Nanobody substitutions against a Pseudomonas DUF5629 protein

The target is a DUF5629 domain-containing protein from an unclassified Pseudomonas. Its binding site is a surface of strands and loops that mixes hydrophobic, polar and charged side chains.

Target sequence: MTQTLLTTIPTSDMLVIDGLYTFDFRLEDQHLHITTTEGREEKRWNFDLQQLQAATFDEASQSWTLTDGTGEHRLVCMNGATGNNNDEDEADDDA

Starting binder, a 113-residue nanobody (VHH): DVQLVESGGGLVQPGGSLRLSCAASESIAGLYDIAWYRQGPGEQRELVAVIDVRGRTFYADSVKGRFTISRDNAKNMVYLLMSNLRPEDTAVYYCNRDENYPWGQGTQVTVSS

Predicted complex (target, then binder):
Amino acid sequence: MTQTLLTTIPTSDMLVIDGLYTFDFRLEDQHLHITTTEGREEKRWNFDLQQLQAATFDEASQSWTLTDGTGEHRLVCMNGATGNNNDEDEADDDA
Amino acid sequence: DVQLVESGGGLVQPGGSLRLSCAASESIAGLYDIAWYRQGPGEQRELVAVIDVRGRTFYADSVKGRFTISRDNAKNMVYLLMSNLRPEDTAVYYCNRDENYPWGQGTQVTVSS
């Protein structure tokens, strides 16, 4: 089976983008939306279909290189086991 | 900047358990995802586990079901509990907030009979 970002993203459990980990990503209408928080900063990336299709895979680093018009980005798609080890979430919004 | 220091490594027999500690010099609560990596002799560093600011976890397939990552934000600590250890788990283990941040000295884990 030929590996592409469009076929890889839906089965990924976590992404690493530009060195940052994230569980908050979605592929909707062939657009990839990624967000993460680092310190007090929220970071976002958006890629359209053409940009996703132009991505190249590097076997040595096991990573994808793609651009969003502002620069080159490195994306690692991780498969594994996921869970939650913080069931006492004080940040839970009860209001 | 936050500084992260690894500790808790040692020599352990196959099937044994060990808990690694990642001590932060300042608060990490709500600010940083923390990951454990490892690097065996002559190998590239590989991601082992991640815990995000909300407590969501990720484990590499090689360690799932055997390793547990946790964080104690009140103590500014992140832990990696390793159980059912195997010789192939032998490596220097590192914790880090992201791949662009400088690496610490790490802590050596050796699994040998």

The site takes in parts of target D13–D24, along with T36–R40 and M78–N86. Numbering is sequential along each chain and follows no antibody scheme. All structures and binding effects here are computed, not measured. Each variant is made from the parent sequence, meaning the best design so far, and its substitutions are carried forward only where stated.

1. With T57S, D98I and E99F, the binder is expected to bind far less tightly. In the parent sequence, T57 in CDR2 hydrogen-bonds to the backbone of target G83. In CDR3, D98 rests against target L20, and E99 pairs backbone to backbone with target G19. The variant cannot be placed reliably on the target, so its contacts cannot explain the loss.

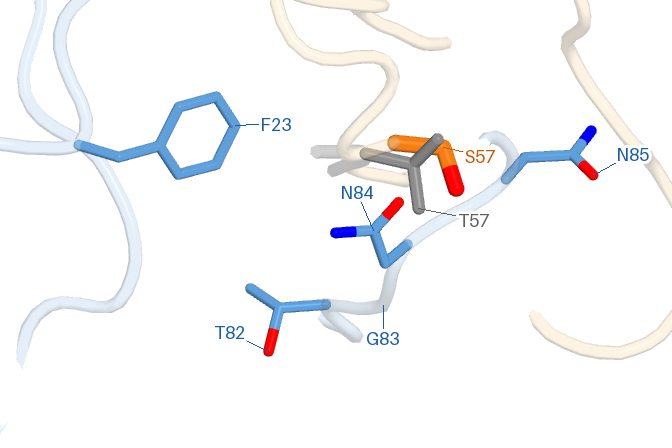
T57S near target F23 and T82–N85, with the variant overlaid on the parent's pose, the old side chain gray, the new one orange and target residues blue. The close-ups each come from a single predicted structure, whose polar contacts are dashed; only those that persist from model to model count as bonds in the text.

2. Predicted affinity after G55N stands below that of the parent sequence. G55 in CDR2 forms a backbone hydrogen bond with target N85, whereas the asparagine keeps no stable contact. Losing that pairing probably accounts for the decline.

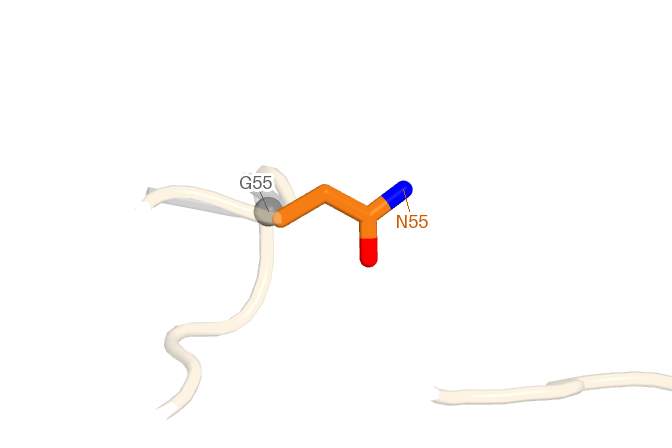
G55N, with the parent overlaid on the variant's pose and no target residue near enough to draw.

3. When D33N is introduced, modelled binding improves. D33 in CDR1 only grazes target Y21 and T36, while N33 hydrogen-bonds to T36 and to the backbone of Y21. An amide can donate hydrogen bonds where a carboxylate cannot, which likely suits these partners. This variant becomes the parent sequence.

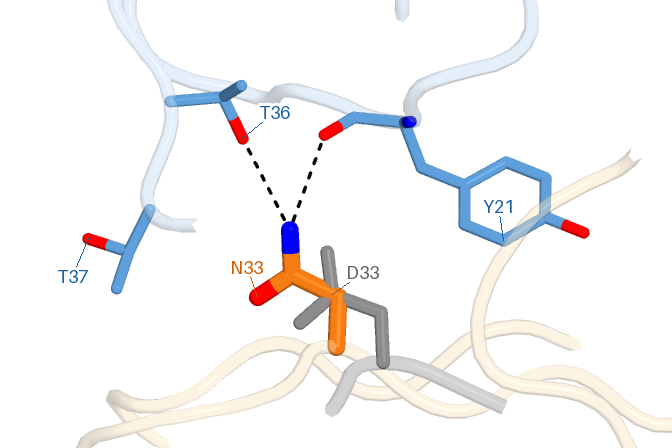
D33N beside target Y21, T36 and T37.

4. The F58K variant has lower predicted affinity than the parent sequence. The F58 ring in CDR2 lies among target D13, M14, F23 and M78–G80. Lysine gains a salt bridge to target D13 and a hydrogen bond to the N79 backbone, but gives up the packing along M78–G80. The binder shifts, and framework K64 leaves target A81. The polar gains apparently do not replace the ring's broad contact.

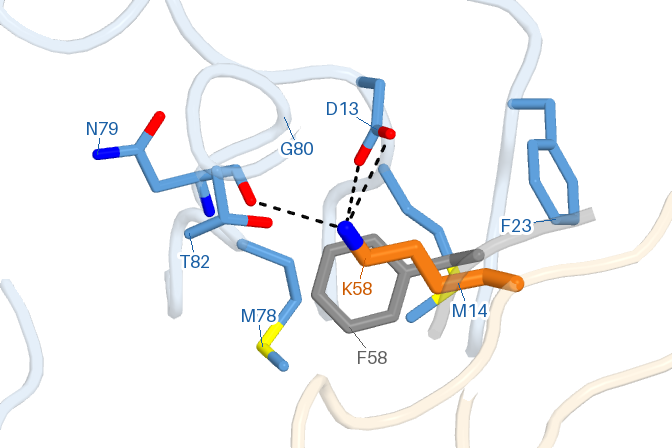
F58K among target D13, M14, F23 and M78–G80.

5. Carrying N33D, V53T and T57I, the nanobody is predicted to be a far weaker binder. Returning to D33 removes the hydrogen bonds to target Y21 and T36, and T53 in CDR2 loses valine's contact with target T37. I57 keeps the backbone pairing with target G83 and touches N85, but lacks threonine's additional bond to G83. Variant 3 suggests that the reversion explains part of the loss.

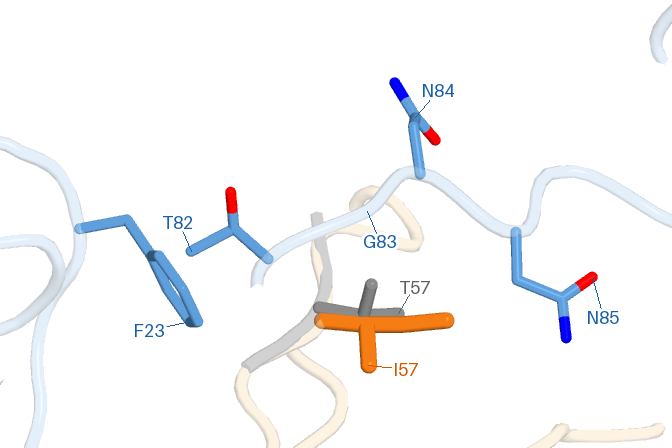
T57I beside target F23 and T82–N85.

6. With R54G, R56I and T57I, all in CDR2, the binder is expected to bind much less tightly. R54 has only marginal contact with target D24 and N84, and glycine has no stable contact. I56 still meets target F23 but cannot keep arginine's salt bridge to D24. I57 loses the hydrogen bonds to target G83 and merely brushes F23. These polar losses are plausible causes, though their effects are not separated.

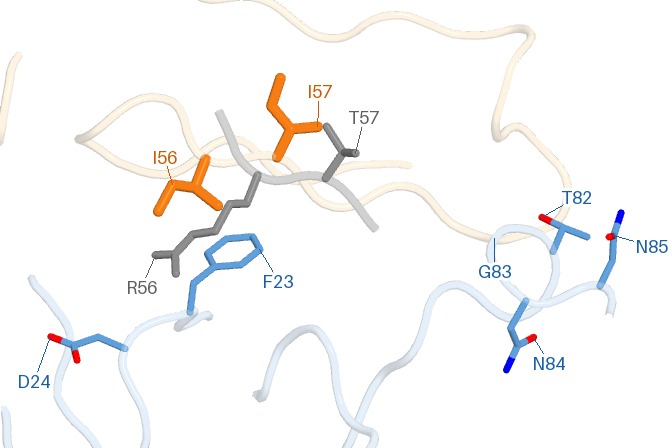
R56I and T57I near target F23, D24 and T82–N85.

7. Computed affinity after E99H stands far below that of the parent sequence. Histidine preserves the backbone bond to target G19, but leans on L20 where glutamate lies against G19 and Y21. Binder N100 also loses its hydrogen bond to the target D18 backbone. CDR3 may sit less well, although these modest changes do not fully explain so large a drop.

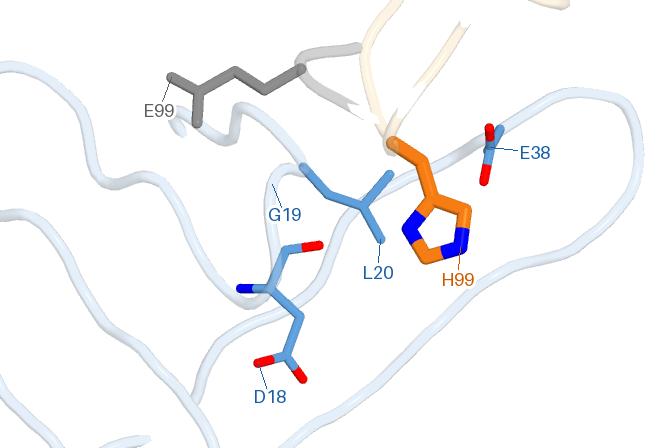
E99H near target D18–L20 and E38, with the parent overlaid on the variant's pose.

8. When F58S is introduced, predicted binding weakens. Serine hydrogen-bonds to target D13 and still touches M14 and F23, but no longer covers M78–G80. The binder shifts, bringing its L47 against target M78 and its D61 and K64 into hydrogen bonds with target N79. Meanwhile, binder N33 loses target T36, and binder K64 loses target A81. Again, new polar bonds seem a poor exchange for the ring.

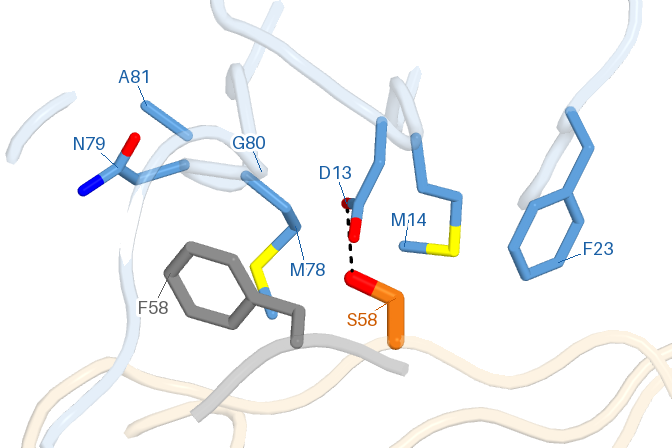
F58S among target D13, M14, F23 and M78–A81.

9. The variant with L31F, Y32W and F58V has far lower predicted affinity. In CDR1, F31 retains leucine's contacts with target G39 and R40, and W32 touches target E38 as well as G39. V58 reaches only target M14 and F23. Binder R97 loses its salt bridge to target E38, and binder K64 leaves target A81. Removing the F58 ring probably contributes, but the bulkier CDR1 may too.

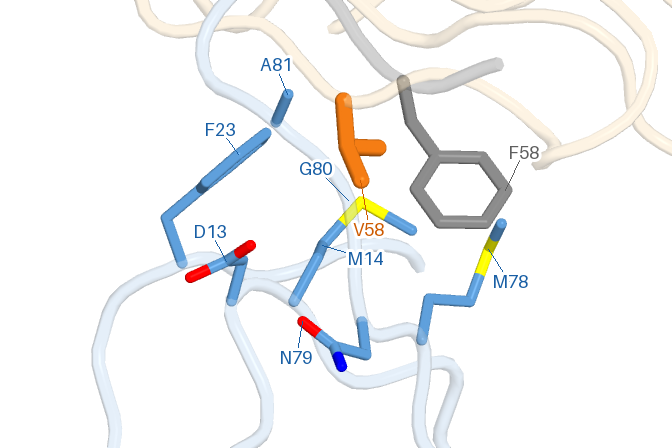
F58V among target D13, M14, F23 and M78–A81.

10. Carrying V53I, the nanobody is predicted to bind about as well as the parent sequence. Both branched side chains rest against target T37, so the extra carbon appears to add nothing useful. V53 stays.

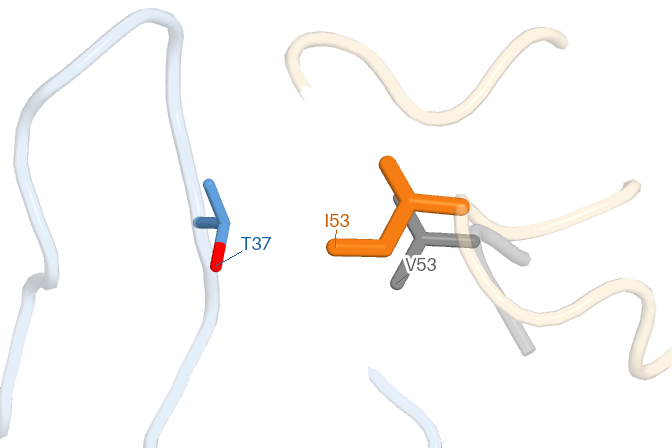
V53I beside target T37.

11. With V50M, R54S and G55F, all in CDR2, the binder is expected to bind far more tightly. M50 keeps valine's contacts with target M14 and Y21 and extends to F23. S54, like the arginine, is peripheral. F55 retains the backbone bond to target N85 and adds contact with N86, so this position does not require glycine. Framework L47 now meets target M14 and Y21, and binder Y32 meets target E38. Fuller packing is the likely benefit, and all three substitutions enter the parent sequence.

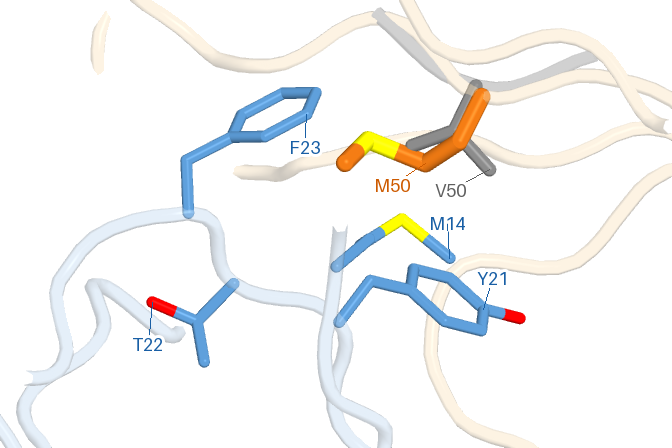
V50M beside target M14 and Y21–F23.

12. Predicted affinity after D98I stands about level with that of the parent sequence. Isoleucine removes a negative charge near target E38 and touches G19 as well as L20, while binder E99 gains contact with target V16. However, binder N96 and N100 lose their hydrogen bonds to target Y21 and D18, respectively. The gains and losses may cancel, and D98 stays.

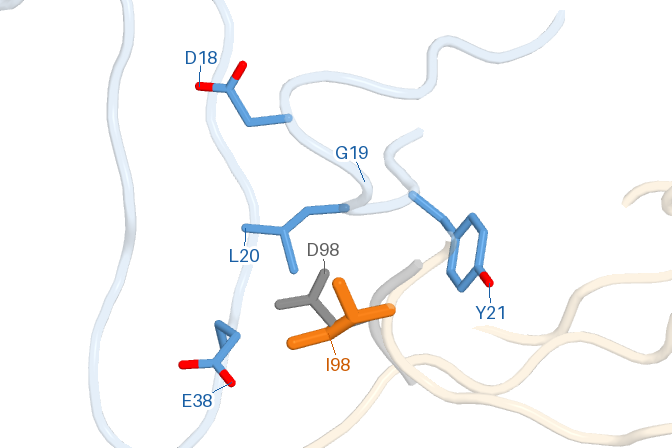
D98I near target D18–Y21 and E38.

13. When M50V is introduced, modelled binding weakens. Valine still touches target M14 and Y21 but falls short of F23. Binder Y32, L47 and N96 also lose contacts with target E38, M14 and Y21, respectively. This reversion isolates a contribution from M50, probably through its longer hydrophobic reach, but leaves the individual roles of S54 and F55 open.

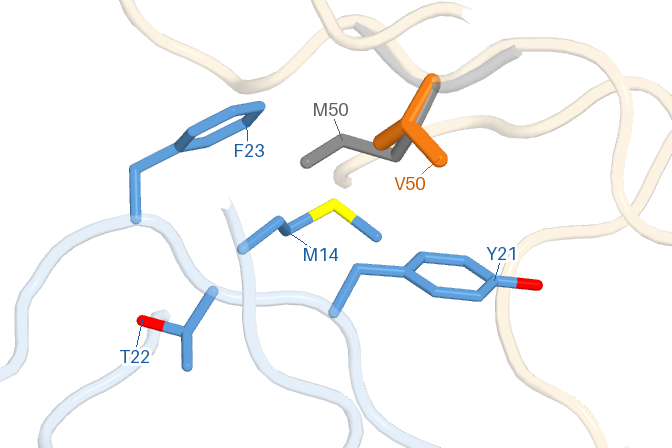
M50V beside target M14 and Y21–F23.

14. The N100P variant has lower computed affinity than the parent sequence. Proline cannot donate the hydrogen bond that N100 in CDR3 makes to the target D18 backbone. Binder D98 gains contacts with target Y21, but CDR1 loosens: L31 loses its backbone bond to target G39, and Y32 leaves target E38 and G39. Since variant 12 tolerates losing the D18 bond, this wider disturbance may matter more.

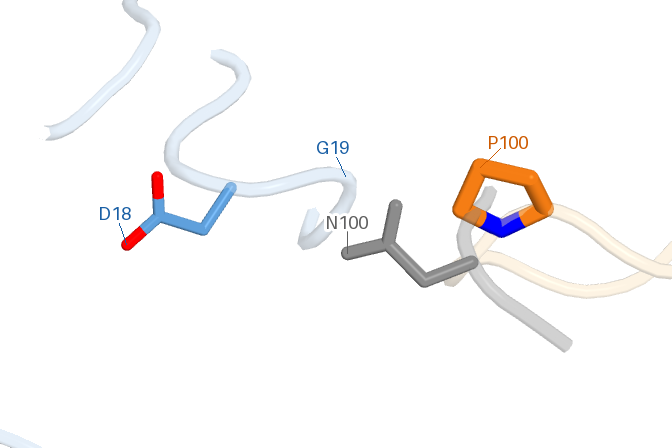
N100P near target D18 and G19.

15. Carrying N33S, the nanobody is predicted to be a weaker binder. Serine only skims target Y21 and lacks asparagine's hydrogen bonds to Y21 and T36. Binder Y32 also loses target E38, and binder N96 loses its bond to target Y21. Serine can donate a hydrogen bond but is probably too short here, so both length and chemistry seem to count.

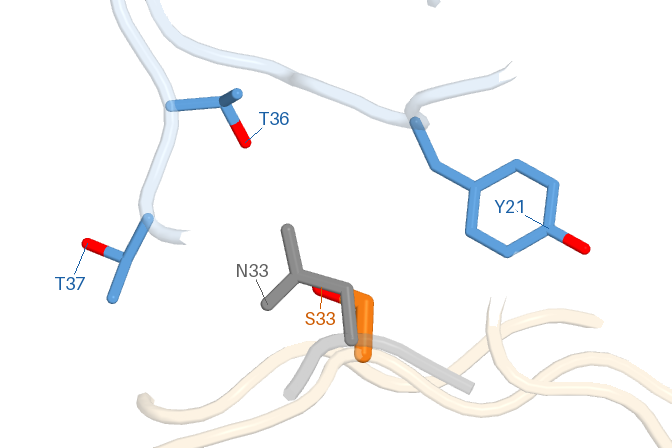
N33S beside target Y21, T36 and T37.

16. With A35W, T57V and E99S, the binder is expected to bind far less tightly. W35 in CDR1 touches target Y21, as alanine does, but binder N33 loses its bond to that residue's backbone, which suggests crowding. V57 keeps the backbone pairing with target G83 but has no hydroxyl for the additional bond. S99 hydrogen-bonds to target G19 without glutamate's backbone pairing or packing. Binder Y59 gains packing against target A81, while binder L31 loses it against target G39. No single substitution can be assigned the loss.

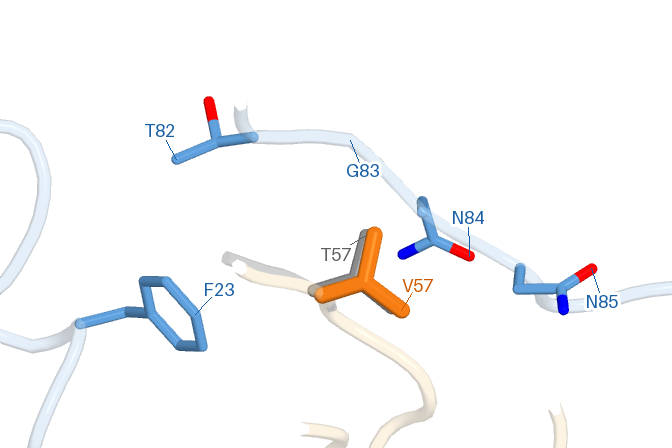
T57V beside target F23 and T82–N85.

The best design overall is variant 11, which carries D33N, V50M, R54S and G55F. It is predicted to bind far better than the starting binder, and its interface is modelled with confidence.

Final sequence: DVQLVESGGGLVQPGGSLRLSCAASESIAGLYNIAWYRQGPGEQRELVAMIDVSFRTFYADSVKGRFTISRDNAKNMVYLLMSNLRPEDTAVYYCNRDENYPWGQGTQVTVSS

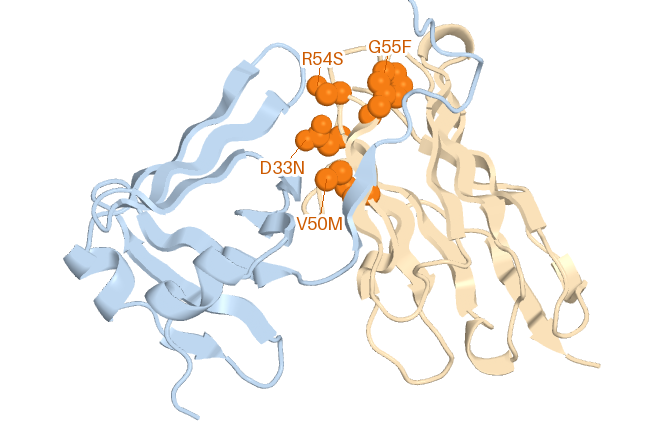
The final complex, with the target pale blue, the binder pale orange and the side chains changed from the start shown as orange spheres.

The predictions favor a binder that covers target M14, Y21 and F23 with hydrophobic side chains. On the binder, that means a long methionine at 50 and an aromatic ring at 58, supported by A35, Y37 and L47. Position 53 accepts valine or isoleucine. Phenylalanine at 55 fits against target N86, though it is tested only alongside other substitutions.

Around this patch, the predictions favor well-placed polar groups, most clearly asparagine at binder position 33, which bridges target Y21 and T36. The best design also keeps T57 bonded to target G83, E99 and N100 against the target D18–G19 loop, and R56 and R97 paired with target D24 and E38. The evidence for T57 and these arginines comes only from combined substitutions. The binder changes to avoid are aspartate or serine at 33, valine at 50, asparagine at 55, lysine or a small side chain at 58, histidine at 99 and proline at 100.